The starting design is an 88-residue minibinder that lays its second and third helices against a largely helical patch of a stress responsive protein from Rhodospirillales.

Target sequence: MSVFYHVVMMKYRDGADAAFHEKVQEYCQAIQEACAGVLSYDYATNKATRSQGFDYAILARFESEDHHDAYQIDPNHVAMKTFMATQIEKMVVLDCTAS

Starting binder sequence: SKEIEKKAIEVILENQDKLKEIYKGINMKNIDIEQAKELYKKLKPLMDEFADKLGYTEMEREIFFNLVVELYNKYSEEELKKILEELQ

Here is the predicted structure of the unmutated complex.
């Protein structure tokens, strides 16, 4: 069994205020509770100074790549992505199994 | 954006037969992992094909994909037609 890592680093527009981040946190909690095979799903601030403005990340671990595929159509994930889209300036995604 | 939302609704309305077939036998309120995986594997290539024709960037196609999933599951055909009129 290989853990599938899904890491998303976000650079936000200026409109991403405390209420926005709180809502994203609520979505992350809902995903963690509802999506099968989510081992962890964390919304984190980037503490590095060498962040290039990517100040927030989602750090997710799935039981398998199949669980990550299923997550793509999960209503909580879809709702979160459409909500976040208004404030995303740029993002970088890492999807992998660790070796 | 409102432009990608408009396109998502247009694609749904113009491709009802294909989407109906892809979602056949699936109840989103009671979907299991195998059904969800298979739905994604059928839907994603089709949406990528439309995104390619629309010239979408990677970010735009992700927004487009998520909007199609959300709107198709939330709204009836009649509701989508009404929303589309309001976006014109």
């Amino acid at each position: 069994m290989s853990v599938f890592y899904h890491v998303v680093m976000m650079k936000y527009r200026d409109g991403a205020d405390a209420a926005f981040h709180e809502k994203v946190q609520e979505y992350c909690q809902a995903i963690q509770e509802a999506c099968a095979g989510v081992l962890s799903y964390d919304y984190a601030t980037n503490k590095a100074t060498r962040s290039q403005g990517f100040d927030y990340a989602i750090l997710a671990r799935f039981e398998s790549e199949d669980h990550h595929d299923a997550y793509q159509i999960d209503p909580n994930h879809v709702a979160m992505k459409t909500f976040m889209a208004t404030q995303i300036e740029k993002m970088v995604v890492l999807d992998c199994t660790a070796s | 954006s409102k432009e990608i939302e408009k396109k998502a609704i247009e694609v749904i309305l113009e491709n009802q037969d294909k989407l109906k077939e892809i979602y056949k036998g699936i109840n989103m309120k009671n979907i299991d992992i195998e059904q969800a995986k298979e739905l994604y594997k059928k839907l994603k290539p089709l949406m990528d094909e439309f995104a390619d024709k629309l010239g979408y960037t990677e970010m735009e196609r992700e927004i487009f994909f998520n909007l199609v999933v959300e709107l198709y599951n939330k709204y009836s055909e009649e509701e989508l037609k009404k929303i589309l009129e309001e976006l014109q």

Nothing here is measured by experiment; all structures and binding effects are computed.

On the binder's second helix, Ala36, Leu39 and Tyr40 gather around target Ile73, joined by Phe65 from the third helix. Binder Ile33 rests on target His67, and binder Lys37 forms a salt bridge with target Asp66. Along the third helix, Met59, Ile63, Asn66, Leu67 and Val69 cover a stretch of the target from Val78 to Lys90. Binder Glu62 pairs with target Lys81, and binder Glu70 makes a hydrogen bond to target Thr82. Each trial mutates the binder and is compared with the working design, the best one found up to that point.

Trial 1 changes tyrosine 40 to glutamate and glutamate 70 to aspartate, and is strongly disfavored by the calculation. Tyr40 had lain against target Asp69, Gln72 and Ile73, and Glu70 had reached target Val78 and Thr82; the variant cannot be placed reliably. A carboxylate near Asp69 may be repelled, and aspartate may fall short of Thr82, but the two effects cannot be separated.

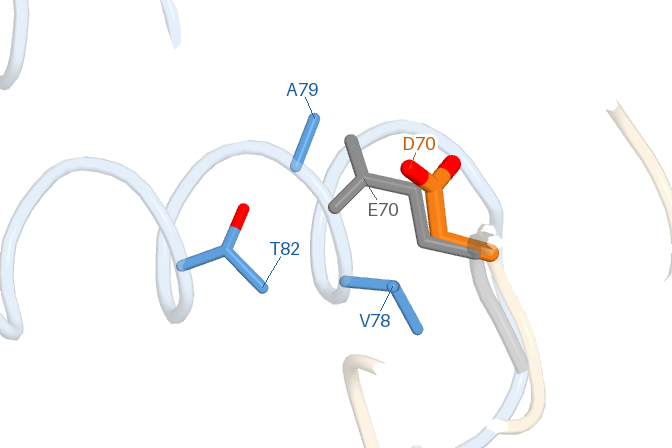
Glutamate 70 to aspartate, with the variant laid onto the earlier design's pose, showing the old side chain in gray, the new one in orange, and target Val78, Ala79 and Thr82 in blue. Dashes in these pictures mark polar contacts in a single prediction; a bond that most other predictions lack is treated as absent in the text.

In trial 2, phenylalanine 65 goes to tyrosine, and predicted affinity falls sharply. The phenyl ring had rested on target Ile73, and with one hydroxyl added the model finds no dependable binding arrangement. The site may lack the room or the hydrogen-bond partner that this group needs.

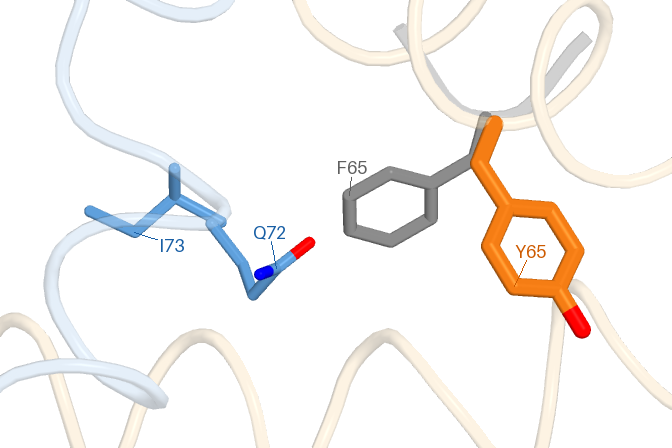
Phenylalanine 65 to tyrosine, beside target Gln72 and Ile73.

Trial 3 combines leucine 39 to phenylalanine with glutamate 70 to arginine, a pair predicted to destabilize the complex severely. The binder's position is again uncertain, so no new contacts can be described. A rigid ring could crowd target Ile73 where leucine had fitted, or arginine could upset the hydrogen bond to target Thr82.

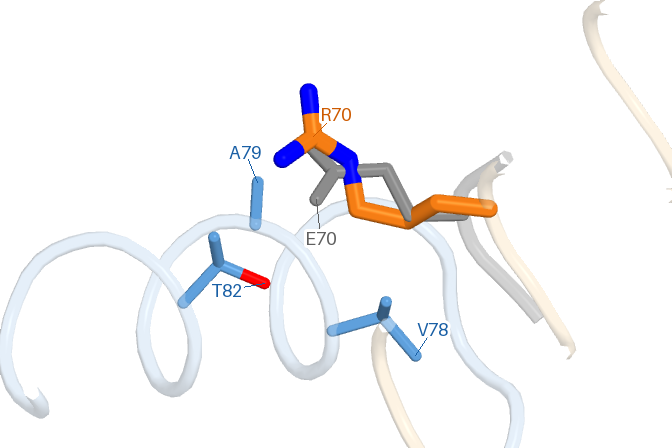
Glutamate 70 to arginine, near target Val78, Ala79 and Thr82.

Trial 4, isoleucine 63 to alanine with asparagine 66 to histidine, leaves predicted affinity essentially unchanged. The shortened residue 63 loses target Ala85, while histidine keeps the contact with target Lys81 and adds His77 and Val78. Loss and gain may cancel. The starting sequence remains the working design.

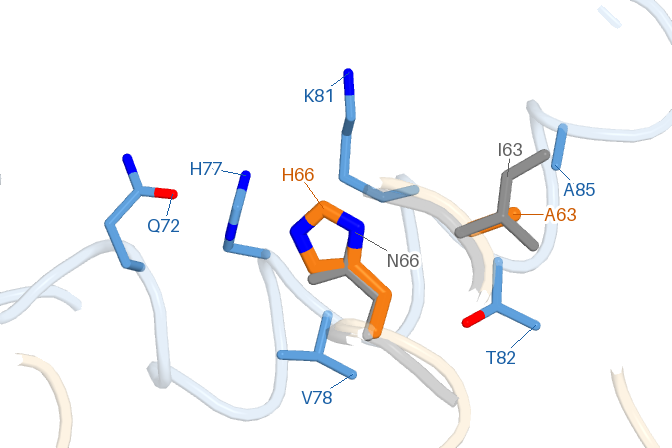
Asparagine 66 to histidine and isoleucine 63 to alanine, with target His77, Val78, Lys81 and Ala85.

Trial 5 changes isoleucine 33 to valine and is favored by the calculation. Valine, one carbon smaller, still rests on target His67, and the differences appear elsewhere. Binder Lys37 now touches target Asp69, binder Lys41 forms a salt bridge with that same aspartate, and binder Val69 reaches target Ile73. The smaller side chain plausibly lets the helices settle more closely. Val33 enters the working design.

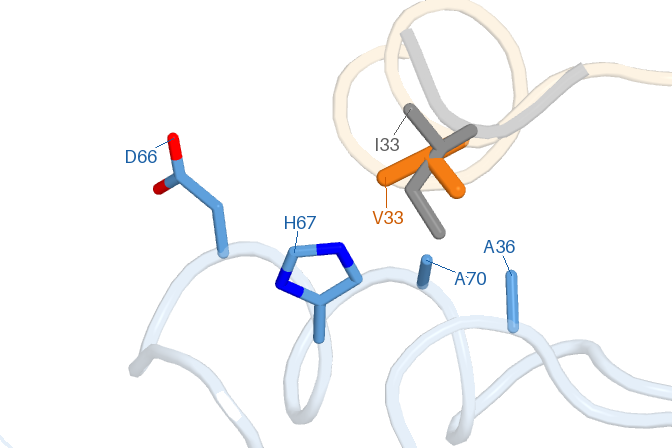
Isoleucine 33 to valine, among target Ala36, Asp66, His67 and Ala70.

With glutamate 62 to arginine and phenylalanine 65 to glutamate, trial 6 is far inferior by the score. Arginine gives up the salt bridge to target Lys81 and lies against target Met91, while the new glutamate fails to hold target Ile73. The bridge from binder Lys41 also goes. New hydrogen bonds from binder Asn66 to target Thr82 and the backbone of Val78 apparently cannot repay the lost charge pairs and hydrophobic contact.

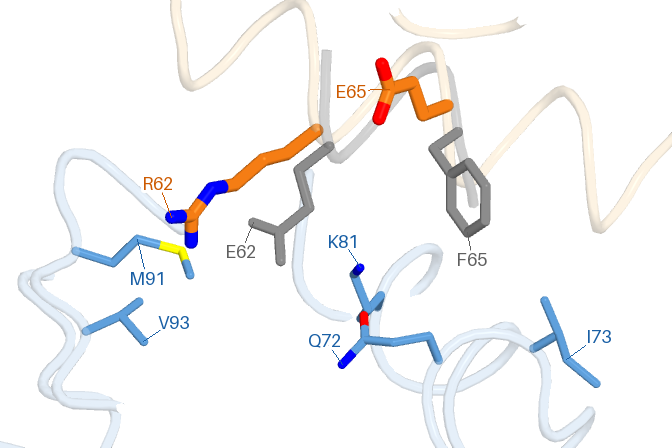
Glutamate 62 to arginine and phenylalanine 65 to glutamate, with target Ile73, Lys81 and Met91.

Trial 7 takes lysine 37 to asparagine and isoleucine 63 to tryptophan. Predicted affinity falls steeply. Asparagine still touches target Asp66, but being neutral and shorter it makes no salt bridge and misses target Asp69. Tryptophan, for all its bulk, meets only target Ala85, as isoleucine did. Lost attraction to the acidic patch is a likely cause, though the large ring may contribute.

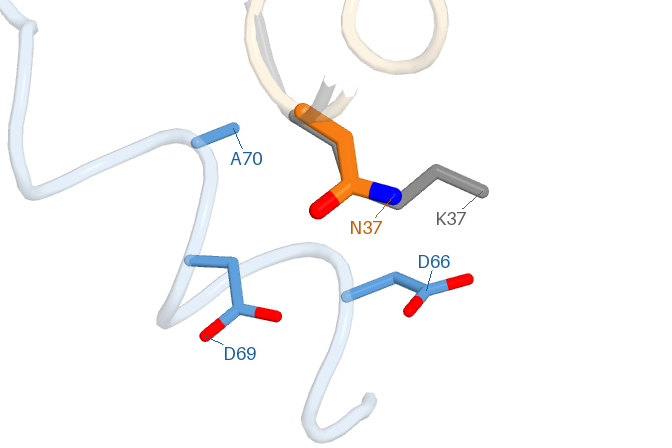
Lysine 37 to asparagine, facing target Asp66, Asp69 and Ala70.

Trial 8 changes both lysine 37 and phenylalanine 65 to isoleucine, and the calculation strongly disfavors the result. Ile37 touches target Asp66 without balancing its charge, and binder Lys41 loses its bridge to target Asp69. Ile65 has no lasting contact with the target, and binder Tyr40 also slips off target Ile73. Both charge pairing and hydrophobic packing seem to suffer, despite a few new contacts elsewhere.

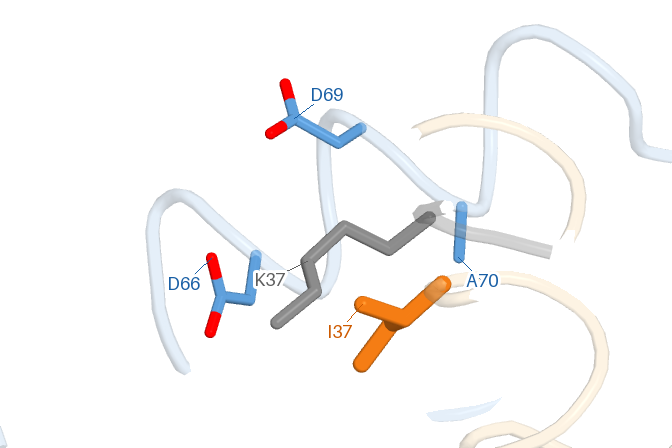
Lysine 37 to isoleucine, facing target Asp66, Asp69 and Ala70.

Asparagine 66 to aspartate, the mutation of trial 9, is predicted to destabilize the complex. Aspartate keeps the contact with target Lys81 and even adds a salt bridge to it, so the contacts alone do not explain the result. Stripping water from a carboxylate may cost more than the bridge returns, especially when Lys81 already has a partner in binder Glu62.

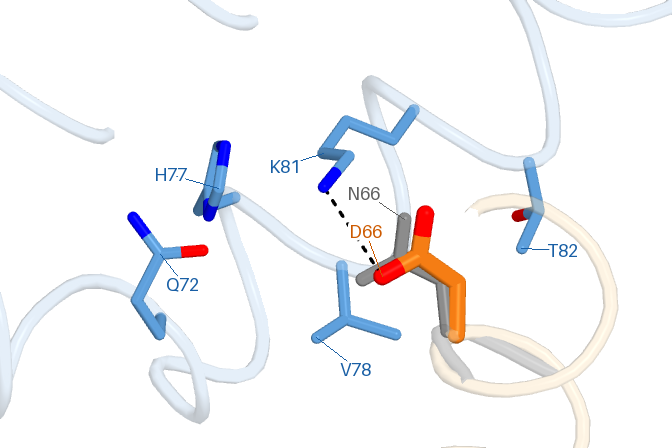
Asparagine 66 to aspartate, near target His77, Val78, Lys81 and Thr82.

Trial 10 changes phenylalanine 65 to tryptophan and is inferior by the score. The indole stays on target Ile73 and donates a hydrogen bond to the backbone of target Gln72. However, binder Val69 leaves Ile73, and binder Lys41 parts from target Asp69. The larger ring appears to gain its own bond at the expense of the surrounding fit.

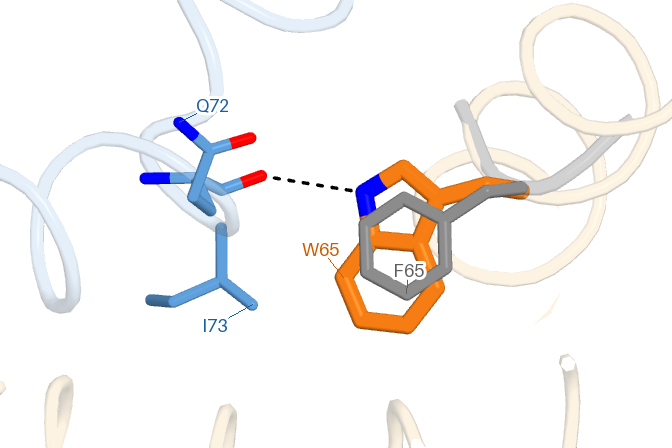
Phenylalanine 65 to tryptophan, beside target Gln72 and Ile73.

In trial 11, asparagine 66 goes to alanine, and predicted affinity rises. Where asparagine touched only target Lys81, alanine meets both Lys81 and Val78. A methyl group probably suits the valine and the hydrocarbon part of the lysine, with no polar group to dehydrate. Ala66 joins Val33 in the working design.

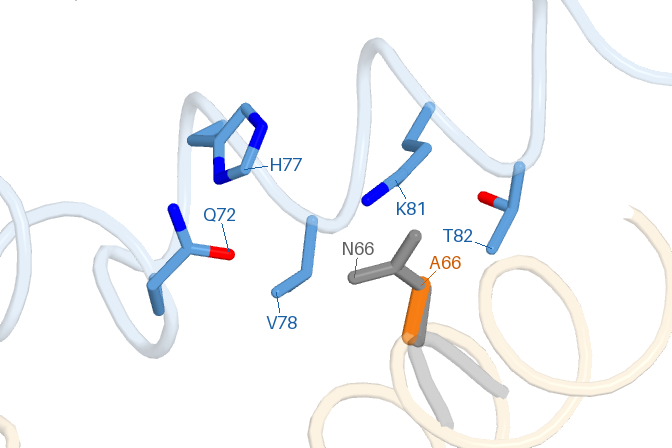
Asparagine 66 to alanine, near target His77, Val78, Lys81 and Thr82.

Trial 12 pairs lysine 37 to serine with glutamate 70 to alanine and is disfavored by the calculation. Serine replaces the salt bridge with hydrogen bonds to target Asp66 and Asp69, and binder Lys41 takes up a bridge to Asp66. Glu70, which in the working design touches target Ala79 and bonds to Thr82, becomes a methyl group that only grazes target Val78. Either the lost charge at 37 or the lost bond at 70 could be responsible.

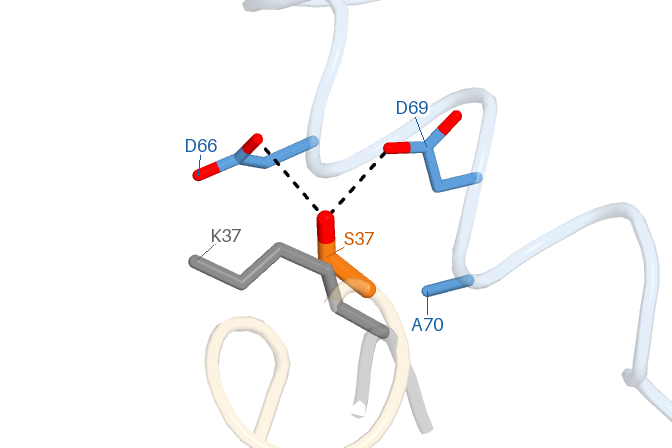
Lysine 37 to serine, facing target Asp66, Asp69 and Ala70.

When trial 13 changes alanine 66 to threonine, predicted affinity falls. Threonine touches the same target residues, Val78 and Lys81, but neighboring binder Leu67 loses target Thr82, while binder Glu70 picks up Val78. The branched side chain may shift the local packing, and threonine is also less suited to a helix than alanine.

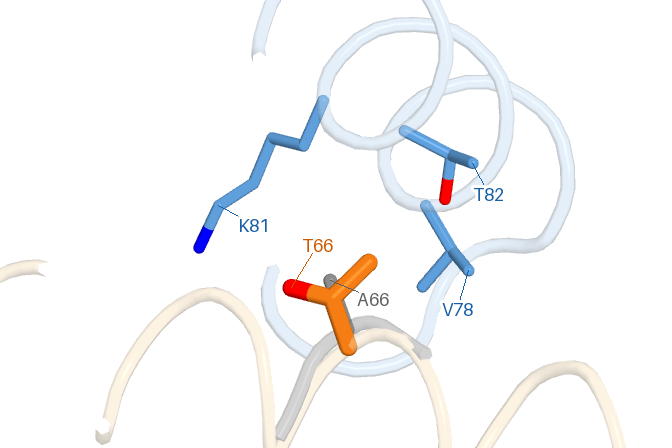
Alanine 66 to threonine, with target Val78, Lys81 and Thr82.

Trial 14 introduces isoleucine 63 to leucine and glutamate 70 to lysine, which together are predicted to stabilize the complex. Leucine keeps target Ala85 and extends to Thr82. Lysine leaves target Ala79 but preserves a hydrogen bond to Thr82 and also lies against it. Fuller enclosure of that threonine is a reasonable explanation, although neither mutation can be credited alone. Both pass into the working design.

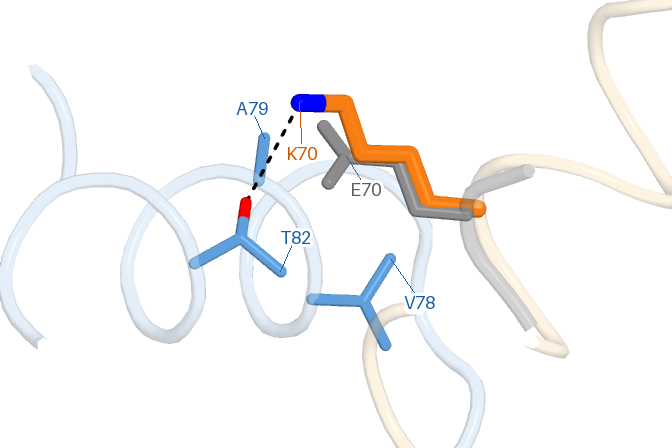
Glutamate 70 to lysine, near target Val78, Ala79 and Thr82.

Trial 15, methionine 47 to serine, is about level by the score. Neither side chain engages the target in a sustained way, and a new contact between binder Phe65 and target Gln72 brings no evident benefit. The working design keeps its methionine.

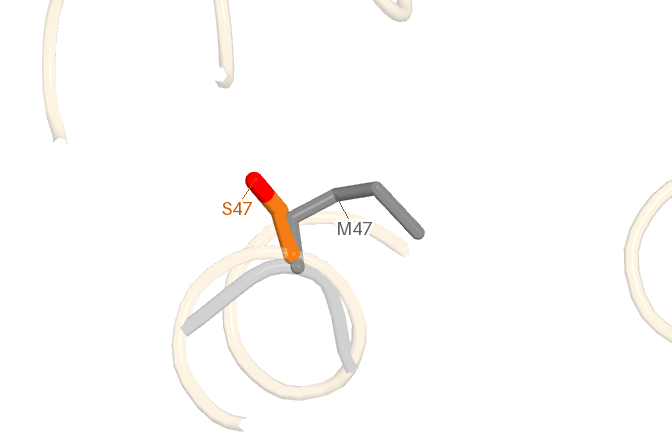
Methionine 47 to serine, with no target residue near enough to be drawn.

Trial 16 changes alanine 36 to valine and phenylalanine 65 to tryptophan, and is predicted to destabilize the complex greatly. Valine retains alanine's contacts with target Ala70 and Ile73, but tryptophan now loses Ile73 and merely brushes target Gln72. Tryptophan alone cost less in an earlier working design, which suggests, without proving, that two enlarged side chains overcrowd the space around Ile73. Neither is kept.

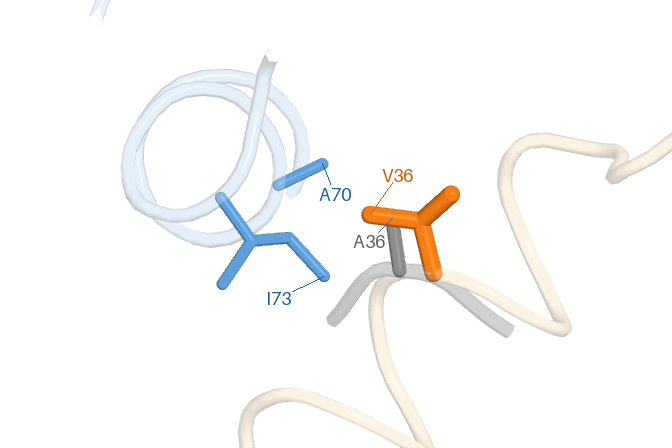
Alanine 36 to valine, against target Ala70 and Ile73.

The best design is therefore that of trial 14, which carries isoleucine 33 to valine, isoleucine 63 to leucine, asparagine 66 to alanine and glutamate 70 to lysine. It is far superior to the start by the score, and its interface is modelled with confidence.

Final binder sequence: SKEIEKKAIEVILENQDKLKEIYKGINMKNIDVEQAKELYKKLKPLMDEFADKLGYTEMERELFFALVVKLYNKYSEEELKKILEELQ

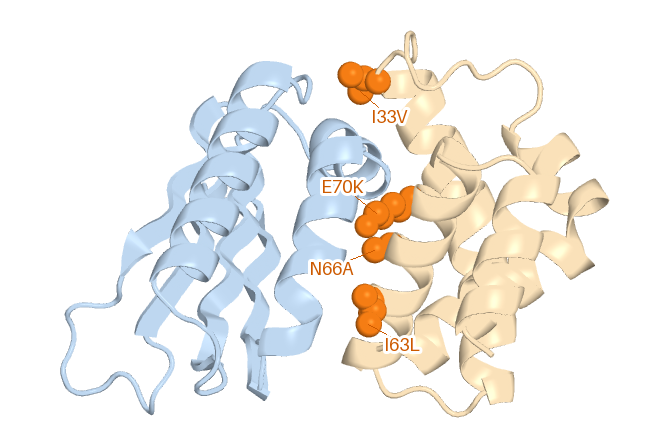
The whole final complex, with the target in pale blue, the binder in pale orange, and the side chains that differ from the start as orange spheres.

The predictions favor a binder that encloses target Ile73 in a closely fitted hydrophobic cluster, here binder Ala36, Leu39, Tyr40, Phe65 and Val69. Every trial that alters this cluster is disfavored. The evidence is clearest at position 65, where phenylalanine is preferred to both tyrosine and tryptophan as single mutations. Beside the cluster, valine is preferred to isoleucine at binder position 33, against target His67. The target's acidic Asp66 and Asp69 appear best served by a long, positive side chain at binder position 37, and target Lys81 by an acidic one at 62, although these positions are changed only in pairs.

Along the target helix bearing Val78, Lys81, Thr82 and Ala85, the calculation favors a small nonpolar residue at binder position 66, along with the combination of leucine at 63 and a lysine at 70 that reaches and hydrogen-bonds to Thr82. It argues against added bulk or polarity around target Ile73, against giving up the salt bridges from binder positions 37 and 62, and against aspartate or threonine in place of the binder's Ala66.